User: The target is 5-carboxymethyl-2-hydroxymuconate isomerase from Roseobacteraceae. Where does this 70-residue minibinder sit on it?

Target: MPHLTLEHSAPLAESHDLQALCQALFDSLAALPEVPNPSSLKIRTIPCPVWVIGSEPSSFVHGTLLALPGRTDAQKAAMTAAVISTLSEFLPDVGSLSVNFGVLDAAYDKRTL

Starting binder: GAEEFERRARELYRELARLVGNEYRREIFRGITERKIAAVREGKISPETAFRHVRFHLRLFVAFYRAAQQ

Predicted complex (target, then binder):
Amino acid sequence: MPHLTLEHSAPLAESHDLQALCQALFDSLAALPEVPNPSSLKIRTIPCPVWVIGSEPSSFVHGTLLALPGRTDAQKAAMTAAVISTLSEFLPDVGSLSVNFGVLDAAYDKRTL
Amino acid sequence: GAEEFERRARELYRELARLVGNEYRREIFRGITERKIAAVREGKISPETAFRHVRFHLRLFVAFYRAAQQ
């Protein structure tokens, strides 16, 4: 049930095709054996109209990748590596790119039509 | 231009089938390729950018295939 949320400096939405970026991230994650059910992937962006970072260029994307328990550290690292390499390839001009893996509580519910 | 990109991209897809032994991954890469072809035809991205993206995913898929062979 992986969720990927991309928080980013707001002007990125005007300078880049974020829908295409989300598709590229989906494609990269869906190819991983660590993601056995790609239909459960949910990827979205949240623009940040106000931000400060300590470096130049003053732009960023931070990904939070949440998934259910059960993966090893190596499996989690494979997922974050796929995310960061995709962000790097598609956003070579963004000042800071980062991604973190978080484990969802077992108390997780969903409904799919 | 666009026609040359489409020819080169489809050639890469056919080559990928020999390098990626998983039908699931081949189908994902086919989808990437066709979406980039459509985007170039619609003028949304340059052929050069589209080809760079296709090559990125090809390298990623090849790396996963080689890891699965281990």

Reply: It lies against a helical surface and the adjoining loops. Every structure and effect on binding here comes from computational prediction, not measurement.

On binder helix 2, Tyr24, Ile28 and Ile32 rest against target Pro38, Ala30 and Asp27, respectively, while Arg35 forms a salt bridge with Asp27. On binder helix 3, Arg52, His53 and Phe56 cover the area around target Glu89 and Phe90. Binder His57, Leu60, Phe61 and Phe64 follow the target from Ala24 to Leu32.

User: Rate the binder replacements R25Y and L60Q, together, as positive, negative or null for affinity.

Reply: Strongly negative, by prediction. Binder Arg25 only grazes target Ala31, Leu32 and Pro33, while Leu60 rests on target Ser28. The variant cannot be placed reliably, so its contacts are unknown. Polar glutamine may pack less well than leucine, but either replacement could be responsible.

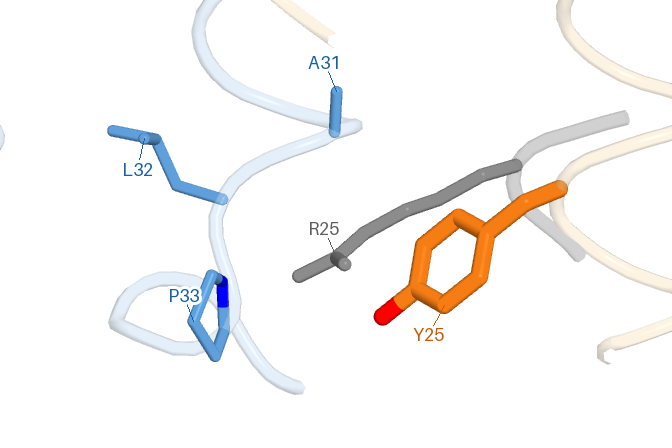
R25Y overlaid on the starting pose near target Ala31, Leu32 and Pro33, with the old side chain gray, the new one orange and target residues blue. The close-ups each come from a single predicted structure, whose polar contacts are dashed; the discussion ignores those that don't recur across predictions.

User: If we make F61N in the starting design, do we lose affinity?

Reply: Yes, predicted affinity falls steeply. Binder Phe61 covers target Ala31, and with asparagine no dependable binding arrangement emerges. A small polar amide is probably a poor substitute for a broad nonpolar ring over alanine's methyl group.

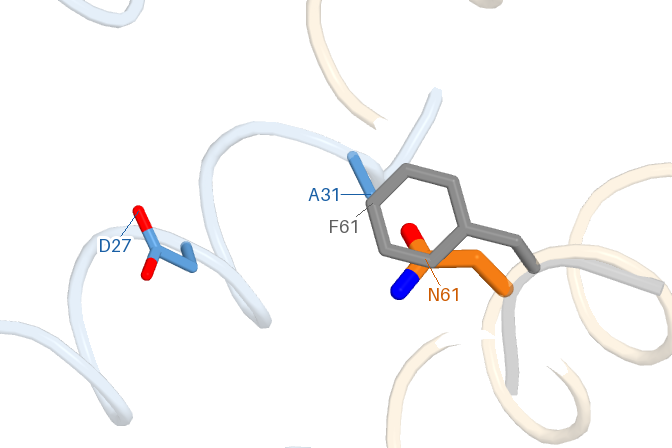
F61N overlaid on the starting pose beside target Asp27 and Ala31.

User: Does R25N with R35E push affinity up or down?

Reply: Far down, the predictions say. Binder Arg25 is peripheral, but Arg35 lies against target Gln23 and pairs with Asp27. The variant's position is uncertain. Glutamate would bring a negative charge toward that aspartate, a plausible penalty that cannot be separated from the effect of R25N.

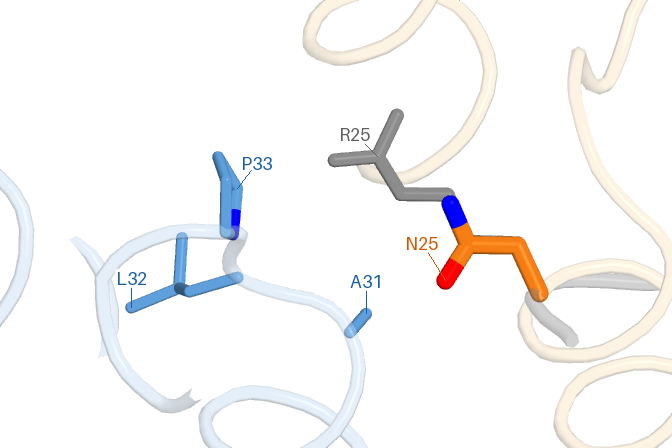
R25N superimposed on the starting pose near target Ala31, Leu32 and Pro33.

User: Does R25V with R35K make the binder stick better?

Reply: No, modelled binding is much worse, with no clear placement. Lysine keeps the charge of binder Arg35 but lacks its flat guanidinium group, which may suit target Asp27 and Gln23. Valine at binder position 25 could also account for the loss.

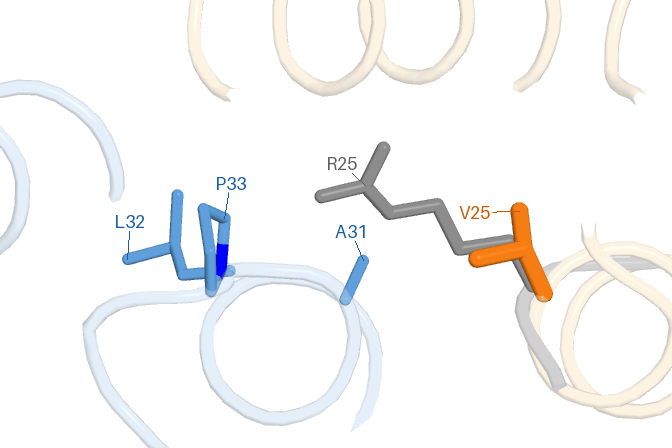
R25V overlaid on the starting pose by target Ala31, Leu32 and Pro33.

User: Is binding gained or reduced with R52S and F61Q?

Reply: Greatly reduced, as computed. Binder Arg52 forms a salt bridge with target Glu89 and hydrogen-bonds to its backbone, while Phe61 covers target Ala31. The new contacts are unresolved, but short, neutral serine cannot make that bridge, and glutamine offers less nonpolar surface than phenylalanine.

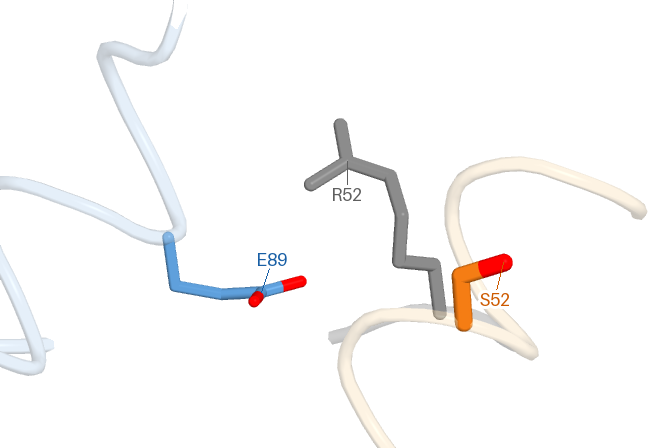
R52S superimposed on the starting pose next to target Glu89.

User: How would you rate Y24M with F56I: positive, negative or null?

Reply: Negative, with a large predicted loss. Binder Tyr24 leans on target Pro38, and binder Phe56 spans target Ser85, Thr86, Glu89 and Phe90. The variant has no trustworthy pose. Both replacements remove aromatic rings, whose flat faces may matter for packing.

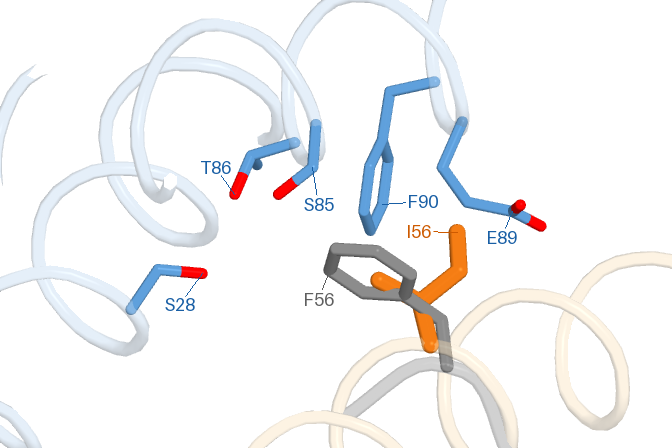
F56I, from the variant with Y24M, overlaid on the starting pose near target Ser85, Thr86, Glu89 and Phe90.

User: If we pair F56I with F64V instead, do we lose affinity?

Reply: Yes, it is expected to drop sharply. Along with the Phe56 ring, the binder gives up Phe64, which lies on target Ala31 and Leu32. Smaller branched side chains may underfill these patches, though no reliable complex shows it.

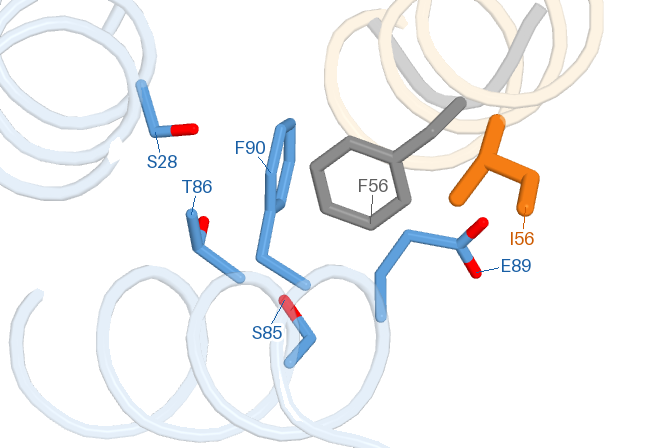
F56I, from the variant with F64V, overlaid on the starting pose near target Ser85, Thr86, Glu89 and Phe90.

User: Which way does K36E move affinity, up or down?

Reply: Down, in the prediction. Binder Lys36, on helix 2, only brushes target Phe90, yet the glutamate variant has no assured placement. So light a contact does not explain the loss. Added negative charge may be unwelcome at a site containing target Asp27 and Glu89. The start remains the best design so far.

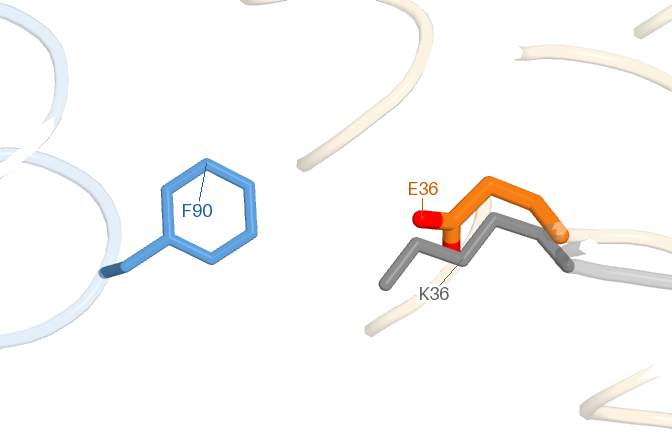
K36E beside target Phe90.

User: Does Y24R make the binder hold the target more tightly?

Reply: Yes, predicted binding improves greatly. Binder Tyr24 simply rests on target Pro38. Arginine keeps that contact and adds hydrogen bonds to the backbone of target Ala30, Val35 and Pro36. Its long side chain ends in hydrogen-bond donors, which likely suit the carbonyl oxygens exposed where the target helix gives way to a loop. This becomes the best design so far, and Y24R is carried forward.

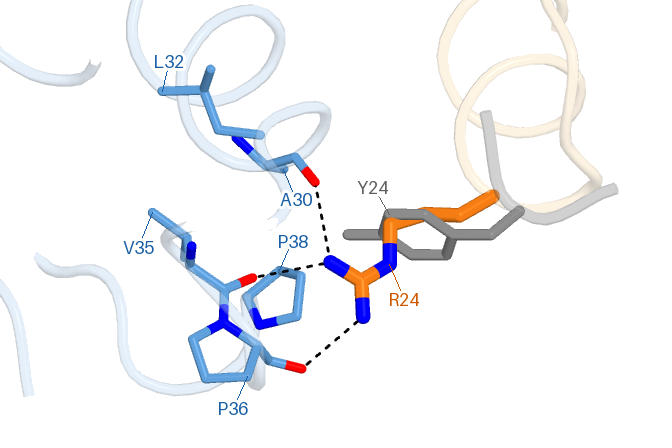
Y24R among target Ala30, Leu32, Val35, Pro36 and Pro38.

User: On that design, is binding gained or reduced with R25I and R52Y?

Reply: Reduced, by a wide computed margin. Binder Arg25 now lies against target Ala31 and hydrogen-bonds to its backbone, while Arg52 still pairs with target Glu89. The variant's contacts are uncertain, but isoleucine's side chain cannot supply the hydrogen bond, nor tyrosine the salt bridge.

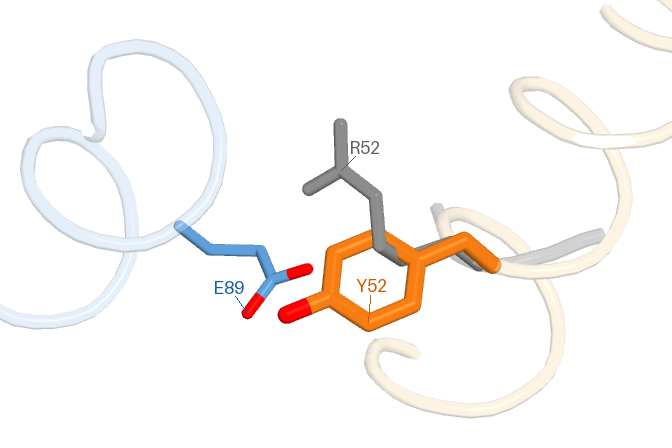
R52Y overlaid on the earlier pose beside target Glu89.

User: Rate R25I without R52Y: positive, negative or null?

Reply: Strongly negative, according to the prediction. Even with binder Arg52 intact, no convincing pose appears. R25I is therefore enough to harm this design, possibly by removing the hydrogen bond to the backbone of target Ala31.

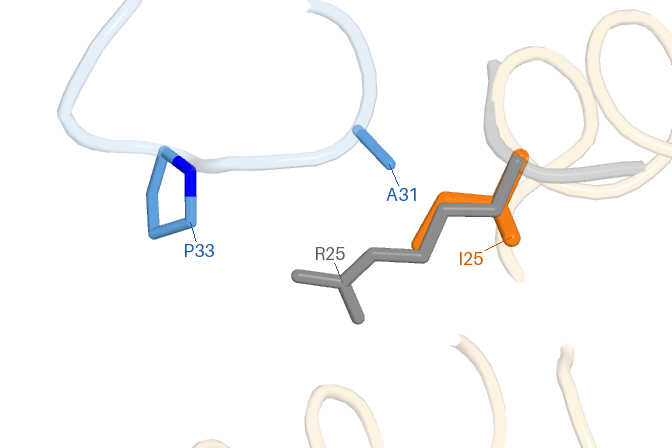
R25I superimposed on the earlier pose near target Ala31 and Pro33.

User: If we make R24E and I28P, do we lose affinity?

Reply: Yes, modelled affinity falls heavily, and the placement becomes unclear. Glutamate cannot donate the hydrogen bonds that binder Arg24 gives the target backbone. Binder Ile28 sits against target Asp27, Ala30 and Ala31, and proline there could distort helix 2. Either might be enough.

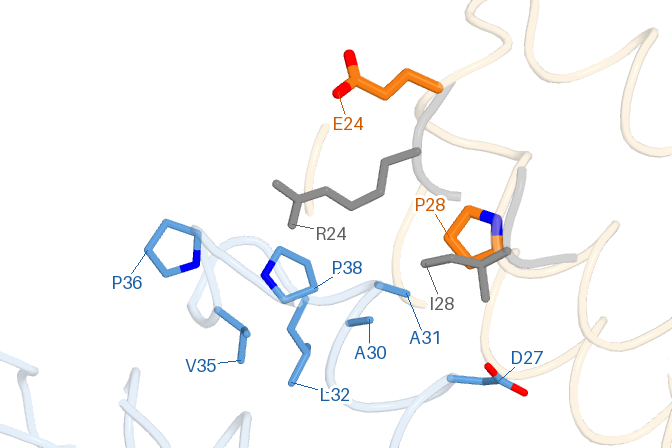
R24E and I28P overlaid on the earlier pose near target Asp27, Ala30, Ala31, Val35, Pro36 and Pro38.

User: Do T33V and F64I together push affinity up or down?

Reply: Up, by prediction. Binder Ile64 touches target Ala31 and Leu32, just as phenylalanine does. Position 33, on binder helix 2, has no persistent target contact as threonine or valine. The contacts thus leave the gain unexplained, although isoleucine might fit more snugly or valine might steady the fold. Both join Y24R in the best design so far.

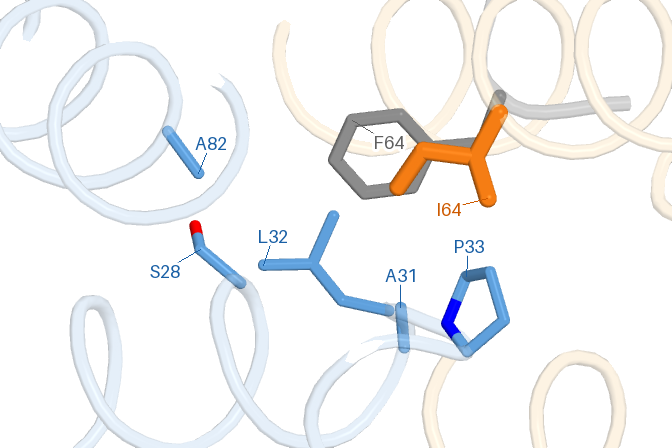
F64I with target Ser28, Ala31, Leu32, Pro33 and Ala82.

User: Does the binder stick better with R25G and R35E?

Reply: No, it is expected to bind far worse, and no dependable arrangement is found. The binder loses the arginines that engage the backbone of target Ala31 and the charge of Asp27. Glycine may also loosen helix 2, while glutamate may repel the aspartate.

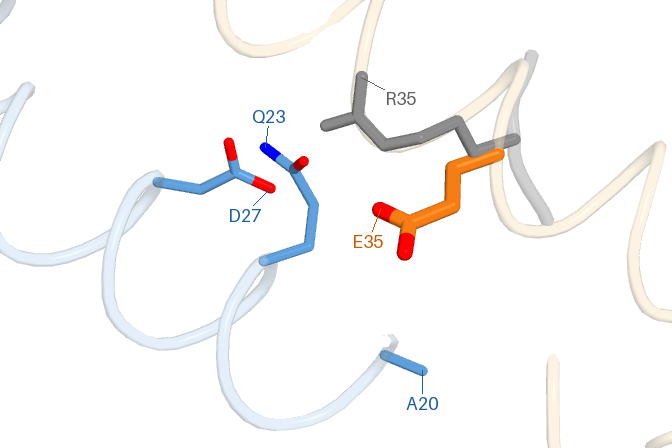
R35E overlaid on the earlier pose near target Ala20, Gln23 and Asp27.

User: Is binding gained or reduced with R52S and H53Y?

Reply: Much reduced, as modelled. Binder Ser52 makes no lasting contact, so arginine's links to target Glu89 disappear. Binder Tyr53 keeps histidine's contact with target Phe90, reaches Ala24 and hydrogen-bonds to Asp27.

Elsewhere, binder Arg25 gains a hydrogen bond to the backbone of target Leu32, and binder His57 gains packing against target Ser28. However, binder Arg24 loses its bonds to target Ala30 and Val35, and binder Ile28 leaves target Asp27. The new contacts apparently fail to repay those losses.

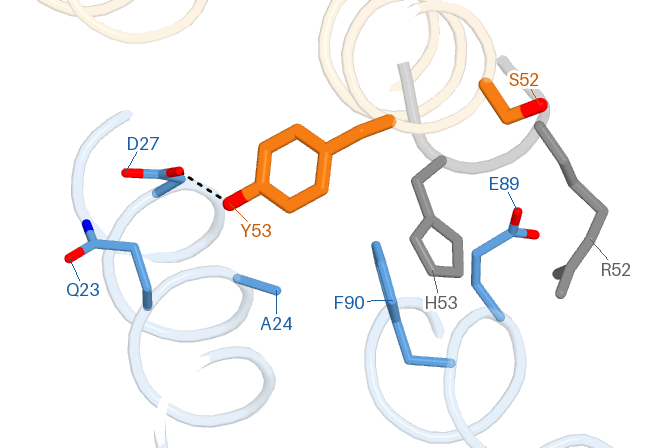
R52S and H53Y with target Ala24, Asp27, Glu89 and Phe90.

User: Would you rate K36Q with F56Y as positive, negative or null?

Reply: Negative for predicted affinity. Binder Gln36 loses lysine's faint touch on target Phe90. Binder Tyr56 retains the ring's packing and adds hydrogen bonds to target Ser85 and Thr86, including the latter's backbone, while binder His57 no longer rests on target Asp27. Stripping water from the new hydroxyl may cost more than its bonds return, or the charge of binder Lys36 may matter, which would also fit K36E.

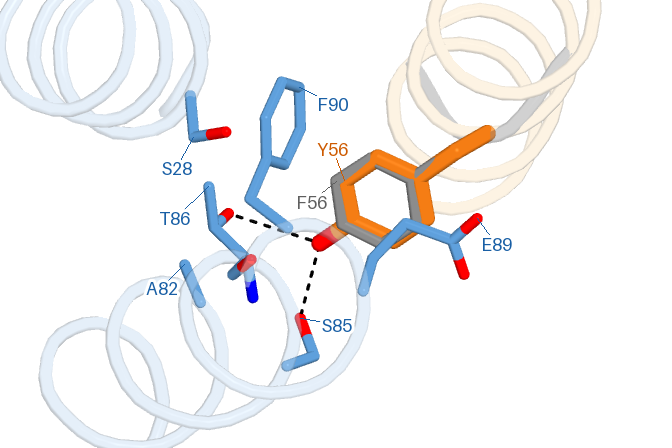
F56Y beside target Ser85, Thr86, Glu89 and Phe90.

User: If we introduce R24H and R52M, do we lose affinity?

Reply: Yes, computed affinity drops a long way. In the best design so far, binder Arg24 bonds to the backbone of target Ala30, Leu32, Val35 and Pro36, and Arg52 pairs with target Glu89. The variant cannot be positioned with confidence. Histidine probably lacks the reach for that network, and methionine has no charge for the salt bridge.

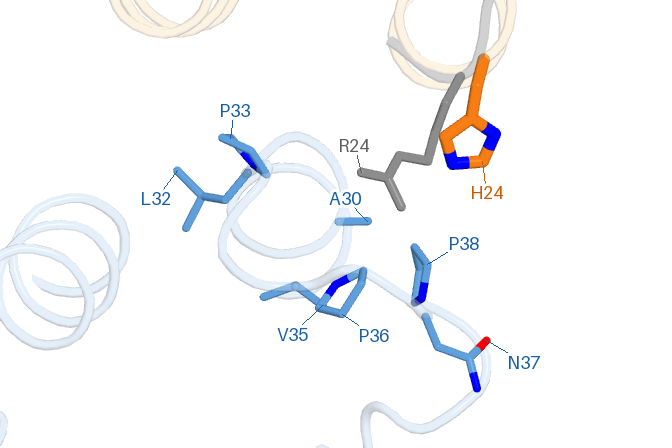
R24H overlaid on the earlier pose near target Ala30, Leu32, Val35, Pro36 and Pro38.

User: Does R25I combined with F51E send affinity up or down?

Reply: Up, the predictions indicate, so both are kept. Binder Ile25 still rests on target Ala31, without arginine's hydrogen bond. Position 51, on binder helix 3, has no stable target contact before or after. Binder Arg59 gains a salt bridge with target Glu89, while binder His57 loses its packing against target Asp27.

R25I alone is strongly unfavorable in the earlier design, so context seems to matter. Glu51 might shift helix 3 or its side chains, but T33V and F64I are also present now, and the reversal cannot be assigned to F51E alone.

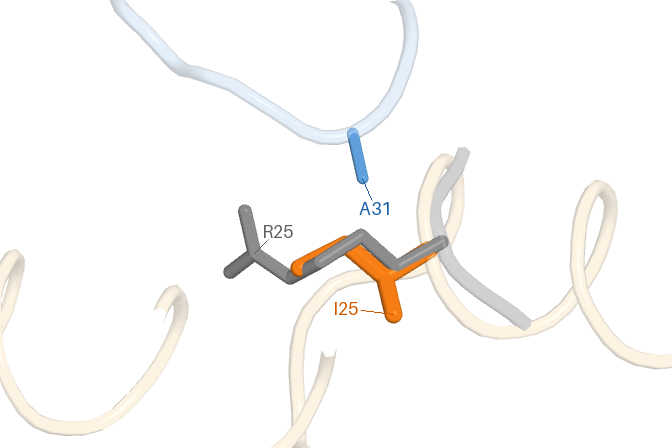
R25I beside target Ala31.

User: Which design is best overall, and what does this target want from a binder?

Reply: The best carries Y24R, R25I, T33V, F51E and F64I. It is predicted to bind far better than the start, with a confidently modelled interface.

Final binder: GAEEFERRARELYRELARLVGNERIREIFRGIVERKIAAVREGKISPETAERHVRFHLRLFVAIYRAAQQ

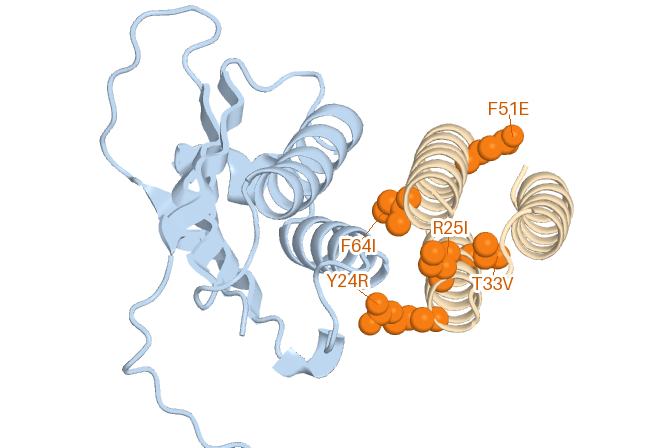
The whole final complex, with the target pale blue, the binder pale orange and side chains that differ from the start as orange spheres.

The predictions favor nonpolar packing around target Ala30, Ala31 and Leu32, flanked by arginines. The clearest preference is arginine at binder position 24, donating hydrogen bonds to the target backbone. Binder Arg35 meets target Asp27, while Arg52 and Arg59 meet target Glu89, although none of these salt bridges is tested in isolation.

Binder Ile28, Ile32, Leu60 and Phe61 supply hydrophobic surface, joined by isoleucines at 25 and 64 when their companion replacements are present. Binder Phe56 covers target Ser85, Thr86 and Glu89. Binder His53 and His57 lie against target Phe90, with His57 also hydrogen-bonding to target Ser28 and the backbone of Ala24.

The predictions disfavor a small polar residue at binder position 61 and an acid at 36. With less certainty, because the replacements come in pairs, they also argue against acids at 24 or 35, proline or glycine within helix 2, and replacing Arg52 or Phe56. They favor judging each replacement in its full sequence, since added hydrogen bonds can accompany a loss, and the same isoleucine can fare differently in different surroundings.